The target is a YwpF-like protein from Bacillaceae: MKSFRLISLQIVDEENVTDIEIKEGLIINKEDASGNWLIEVFVDEKFIPHFEEACEEQKDIVVQVVITKKENDPAAFKSKVCTIKRINGNASILLRGSLTKIKNDYPAMLLEYLLEQGFTGDDLLREFREKIVSRPKIVLPKKV

The starting binder is a 112-residue nanobody: EVQLVESGGGLVQAGGSLRLSCVASGIILGRVGMAWYRQPPGNERDWVATIHKRSTVEADSVKGRFTVSRDNAKNTLYLQMNSLEPEDTATYYCWDVPNNIWGQGTLVTVSS

Co-folded model of the target and the binder:
Amino acid sequence: MKSFRLISLQIVDEENVTDIEIKEGLIINKEDASGNWLIEVFVDEKFIPHFEEACEEQKDIVVQVVITKKENDPAAFKSKVCTIKRINGNASILLRGSLTKIKNDYPAMLLEYLLEQGFTGDDLLREFREKIVSRPKIVLPKKV
Amino acid sequence: EVQLVESGGGLVQAGGSLRLSCVASGIILGRVGMAWYRQPPGNERDWVATIHKRSTVEADSVKGRFTVSRDNAKNTLYLQMNSLEPEDTATYYCWDVPNNIWGQGTLVTVSS
Repeated sequence: MKSFRLISLQIVDEENVTDIEIKEGLIINKEDASGNWLIEVFVDEKFIPHFEEACEEQKDIVVQVVITKKENDPAAFKSKVCTIKRINGNASILLRGSLTKIKNDYPAMLLEYLLEQGFTGDDLLREFREKIVSRPKIVLPKKV
Repeated sequence: EVQLVESGGGLVQAGGSLRLSCVASGIILGRVGMAWYRQPPGNERDWVATIHKRSTVEADSVKGRFTVSRDNAKNTLYLQMNSLEPEDTATYYCWDVPNNIWGQGTLVTVSS
């Protein structure tokens, strides 16, 4: 059983990526035959609605996480929300899941984002090179 | 394009009620997380309430006085505000959480 610090978590559904601001987080590889991972996050209560229906209905959600260092590539987990415990304006949320394919292609998302910001030519290349390493969070405008 | 347009703000006496509306175009409200925030004069925006599908949470400061809801047929988000207090005076905004899109805001002034 190995544990790692959770740096960030995003909920991925359809074309939407919702960034969940975490106060603290832990991810545990149970190293069992089933390939189970446990994810625990401590968040502001304002994020509870993003987890509550999945918990009640025992529906799978996909989460993307970055562990240990913010420069690491995201890993995606097909997860169930096991518990939501409310604690003085915050919540502890426990998920159980397994590795899955990343639904959002970060390089393509980054490129689209930089083009939307107006970067072209050498400026685009320079920004892409820098940000593919630093991996900032990006939110793309949703097209209708 | 996505547009969010708030309405229903105005001047109201303490103890009164208002219902704010946020009409969306370019998105289907039932498929995204939405929130209400407010910005008191001279202060930062404060979270008021979140709705995602059928789940809602309201901030402790609006403790049973405010209720967020949605009418999917009208593609409209609501904030029912009861027992208003002068401290509730603010510009109220609706927010498309995953896309980081805000409405223009609607001013609520609560007088003593």

The site centres on a helical stretch of the target from E45 to E57, rich in glutamate, with P49 partway along. The nanobody covers it with CDR2 and framework residues Y37 and W47, while CDR1 and CDR3 reach toward target E14 and N16. Numbering is sequential along each chain and follows no antibody scheme.

All structures and effects here come from computation, not experiment. Each mutant is built on and compared with the template, the best design so far.

## Mutant 1: H52F

Is the nanobody predicted to bind better with H52F?

Result: No, far worse. In the template, CDR2 residue H52 rests against target P49 and H50 and hydrogen bonds to the P49 backbone. Phenylalanine keeps a flat ring but cannot make that bond, which may be why the mutant has no reliable placement on the target.

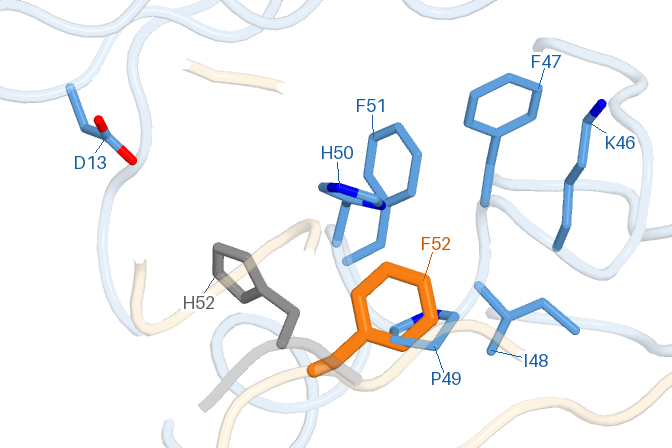
H52F overlaid on the template's pose near target P49 and H50, with the old side chain gray, the new one orange and target residues blue. Here and below, any dashes link polar atoms that lie close in one sampled model; the text follows the consensus of the predictions, so the two can differ.

## Mutant 2: V32I

How is predicted binding affected by V32I?

Result: Very negatively. V32, in CDR1, only grazes target N16, yet one extra carbon leaves the whole binding arrangement uncertain. So faint a contact does not explain so large a loss.

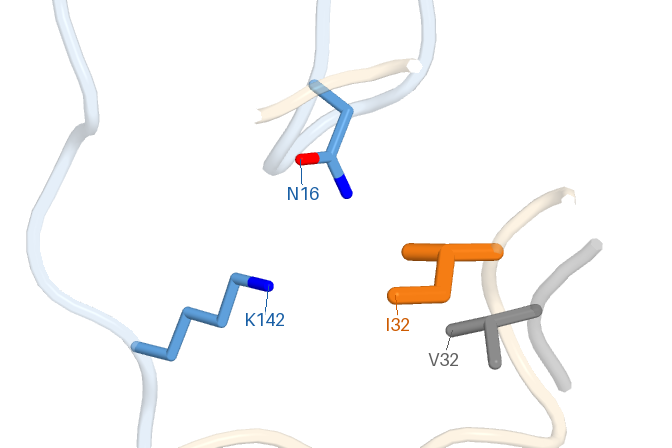
V32I, with target N16 and K142.

## Mutant 3: S55N

Would swapping the template for the S55N mutant improve modelled binding?

Result: No, it is a major setback. S55, in CDR2, lies against target P49 and hydrogen bonds to E52. Asparagine can also form hydrogen bonds, but no convincing complex emerges with it. Its larger amide may not fit where the hydroxyl does.

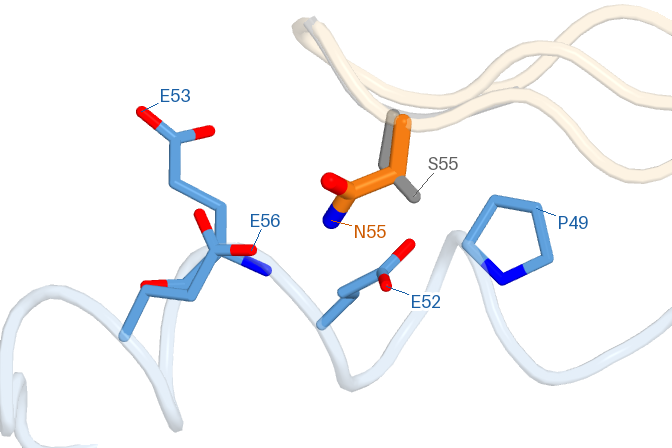
S55N overlaid on the template's pose, with target P49, E52 and E53.

## Mutant 4: H52L

What is the predicted effect of H52L on binding?

Result: Strongly negative. Leucine offers a hydrophobic surface for target P49, but nothing to replace histidine's hydrogen bond to the backbone, and the mutant cannot be placed with confidence. Together with H52F, this suggests that nonpolar bulk is not enough here.

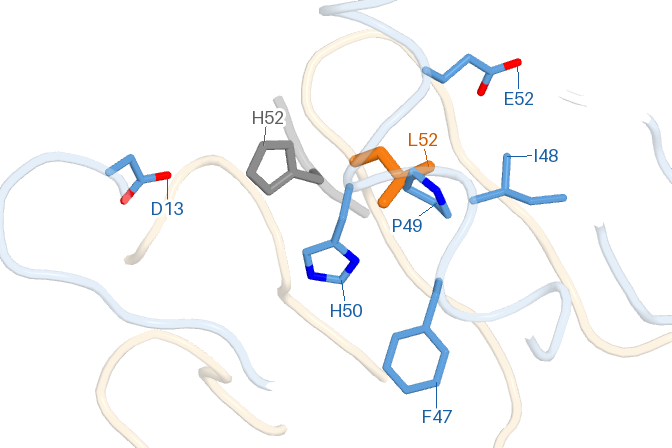
H52L overlaid on the template's pose, with target I48, P49 and H50.

## Mutant 5: T50K

Does T50K give better predicted binding?

Result: No, much worse. The binder's T50, in CDR2, hydrogen bonds to the backbone of target K46 and touches P49. With lysine, the model finds no dependable pose. A short side chain that reaches the target's backbone implies a close approach, probably too close for a long, charged replacement, even on an acidic helix.

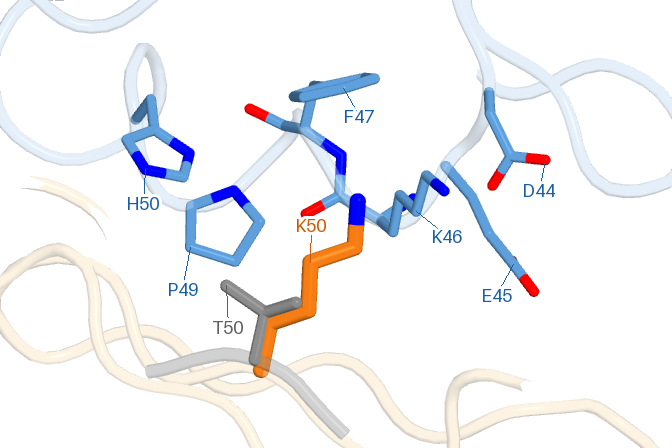
T50K overlaid on the template's pose, with target E45, K46 and P49.

## Mutant 6: S55Q

How does modelled binding respond to S55Q?

Result: Negatively, by a wide margin. Glutamine is polar, but carries its hydrogen-bonding groups much farther out than serine. It may overshoot target E52 or crowd P49, both of which serine contacts, though the mutant's pose is too uncertain to tell.

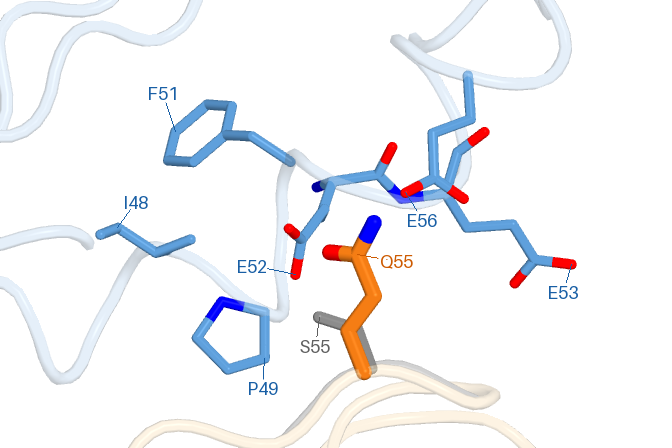
S55Q overlaid on the template's pose, with target P49, E52 and E56.

## Mutant 7: G33N

Would adopting G33N improve the template's predicted binding?

Result: No, it is a large step back. G33, in CDR1, just brushes target H50, and with asparagine there the nanobody has no well-defined position. Glycine fits tight spaces and permits unusual backbone angles, and either property could matter here.

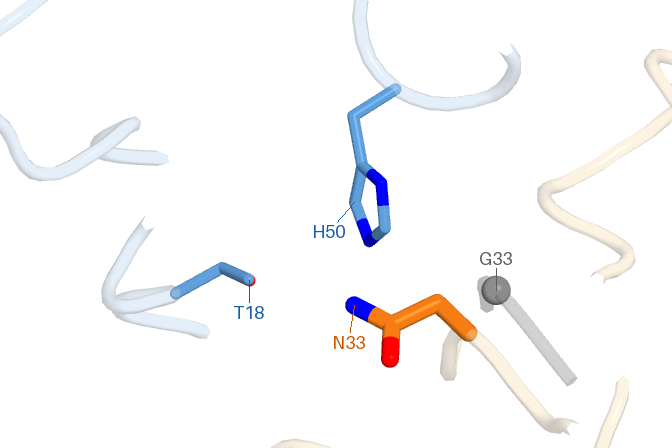
G33N, with target T18 and H50.

## Mutant 8: S55I

What is the computed effect of S55I on binding?

Result: Sharply negative. Isoleucine might in principle sit against target P49, but it removes the hydroxyl that bonds to E52, and no trustworthy pose results. Asparagine, glutamine and isoleucine differ in polarity and are all larger than serine, so size is the likely common problem.

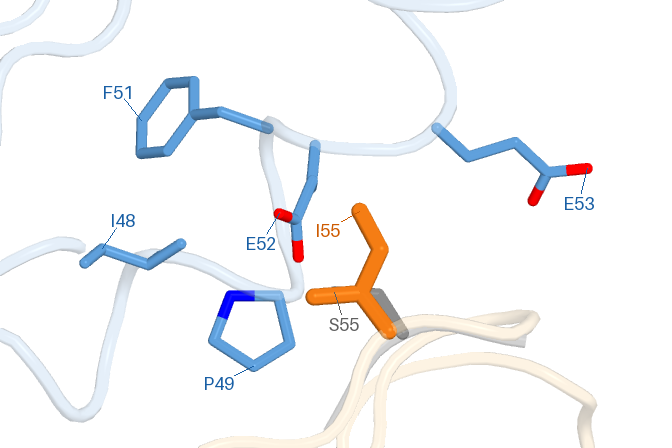
S55I overlaid on the template's pose, with target P49, E52 and E53.

## Mutant 9: G30E

Is the nanobody expected to bind better with G30E?

Result: Yes, better. Neither glycine nor glutamate at this CDR1 position keeps a consistent contact with the target, so the interface offers no direct explanation. Replacing a flexible glycine may steady the loop. G30E becomes part of the template.

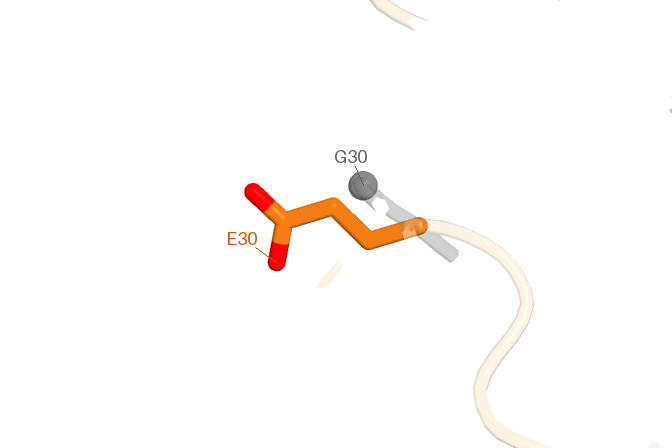
G30E, with no target residue near enough to draw.

## Mutant 10: N100H

How is predicted binding affected by N100H?

Result: Positively. N100, in CDR3, has no lasting partner on the target, whereas histidine hydrogen bonds to D19, on a target strand. A ring NH suits an aspartate's carboxylate, and this extra attachment outside the helix plausibly accounts for the gain. The template now carries G30E and N100H.

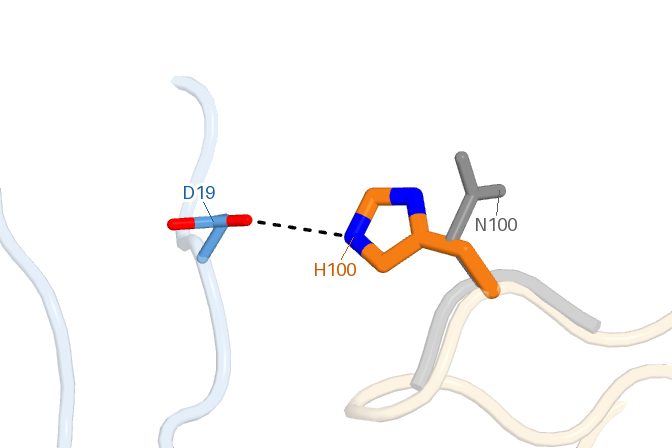
N100H, with target D19.

## Mutant 11: E58T

Would swapping this template for the E58T mutant improve modelled binding?

Result: No, it is a lateral change. The binder's E58, in CDR2, only skims target E45, and threonine does the same. Removing a negative charge near another might seem useful, but the two probably interact too weakly to matter. The template keeps E58.

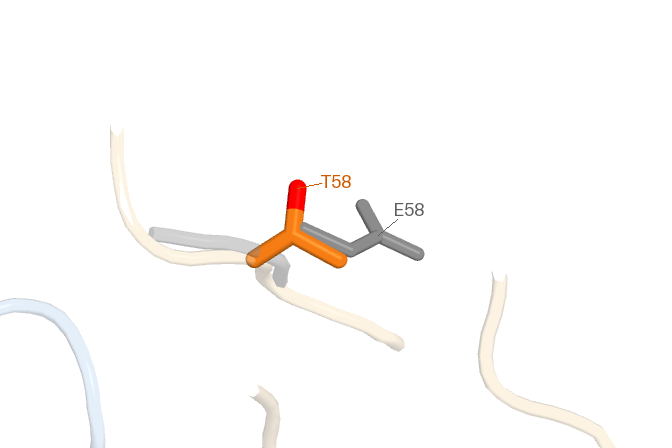
E58T, with no target residue close enough to show.

## Mutant 12: E58H

What is the predicted effect of E58H on binding?

Result: Neutral. Histidine makes the same glancing contact with target E45 as glutamate. An acid, a small alcohol and a polar ring all fare alike, suggesting that this side chain contributes little. The template is unchanged.

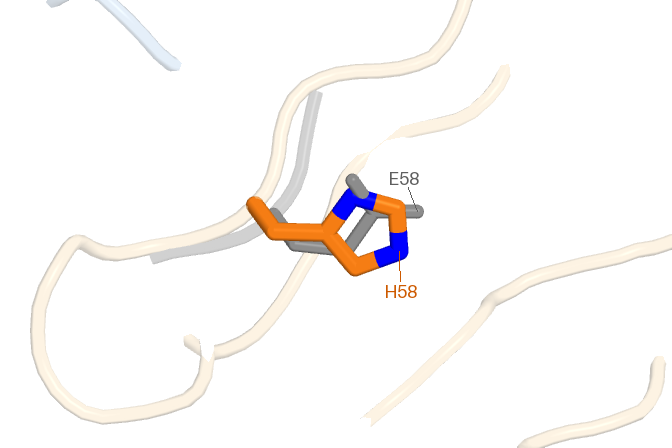
E58H, with no target residue within drawing range.

## Mutant 13: N99Y

Does the nanobody bind better in the model with N99Y?

Result: No, worse. N99, in CDR3, hardly meets target N16, while tyrosine hydrogen bonds to it and lies against both N16 and K142. However, the neighbouring binder residue P98 loses its contact with target T18. The ring may shift the loop at a cost greater than its new contacts repay.

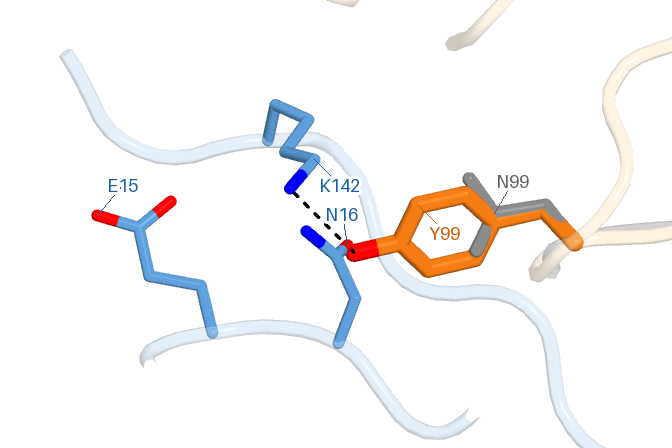
N99Y, with the template laid onto the mutant's pose near target E15, N16 and K142.

## Mutant 14: R31K

How is computed binding affected by R31K?

Result: It isn't, really. In the current template, CDR1 residue R31 makes a backbone hydrogen bond to target N16. Lysine preserves that bond and the positive charge, and adds a salt bridge to target E15. Surface salt bridges often yield little because water competes for both charges, which may apply here. R31 stays.

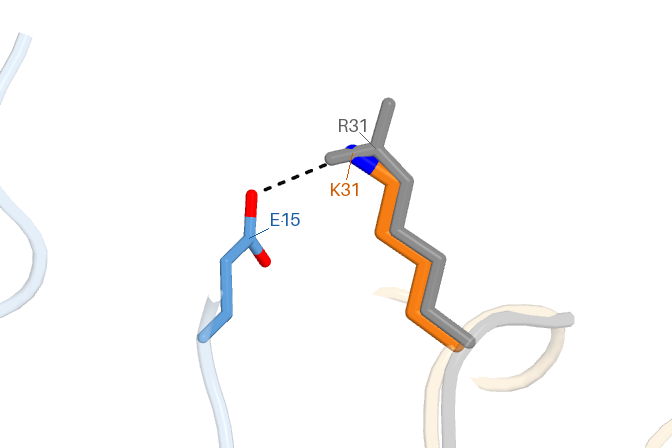
R31K, with target E15.

## Mutant 15: N99T

Would taking up N99T improve predicted binding?

Result: No, it is a setback. Threonine gives up asparagine's light touch on target N16, and binder P98 again parts from target T18. Two quite different replacements share that second loss, hinting that N99 helps hold CDR3 in shape.

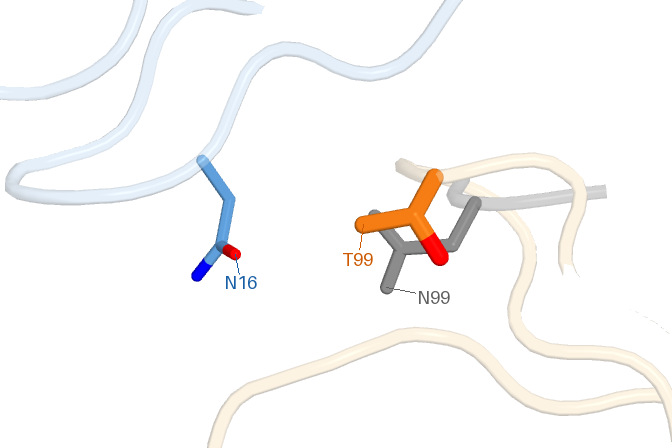
N99T, with target N16.

## Mutant 16: P98M

What is the expected effect of P98M on binding?

Result: Heavily negative. P98, in CDR3, nestles against target N16 and T18. Methionine keeps the N16 contact and gains a backbone hydrogen bond to target K137, while binder R54 comes to rest on target E53. The T18 contact disappears, however, along with the ring that restrains proline's backbone. Those losses probably outweigh the additions.

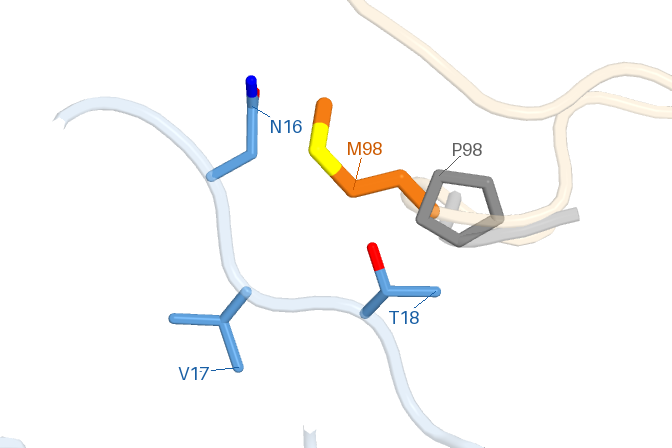
P98M, with target N16, V17 and T18.

## What this target wants

The best design carries G30E and N100H, and its predicted binding is far better than that of the starting nanobody.

Its sequence is: EVQLVESGGGLVQAGGSLRLSCVASGIILERVGMAWYRQPPGNERDWVATIHKRSTVEADSVKGRFTVSRDNAKNTLYLQMNSLEPEDTATYYCWDVPNHIWGQGTLVTVSS

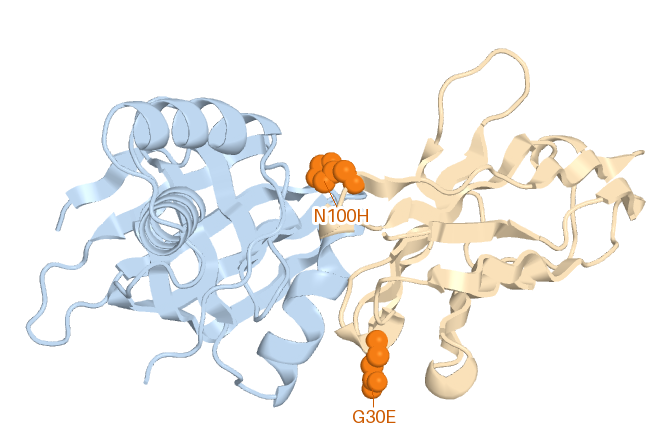
The final complex, with the target pale blue, the binder pale orange and the G30E and N100H side chains as orange spheres.

In this confidently modelled complex, CDR2 appears to carry the interface around target P49. The predictions favor compact hydrogen-bonding side chains there: threonine at binder position 50 for the K46 backbone, histidine at 52 for the P49 backbone and serine at 55 for E52. Around them, binder W47, K53 and V57 lie against the helix, Y37 hydrogen bonds to target K46, and R54 forms a salt bridge with target E57, although no substitution tests these supporting residues.

At the target's N16 to D19 segment, the predictions favor keeping the binder's P98 and N99, with histidine at 100 to reach D19. In CDR1 they prefer glutamate to glycine at 30, for reasons the contacts leave open, and accept arginine or lysine at 31. Binder position 58 also looks tolerant.

The changes to avoid, by these predictions, are a long, charged residue at binder position 50, nonpolar replacements at 52, added bulk at 32, 33 or 55, and CDR3 substitutions that give up target T18, even when they bring new contacts elsewhere.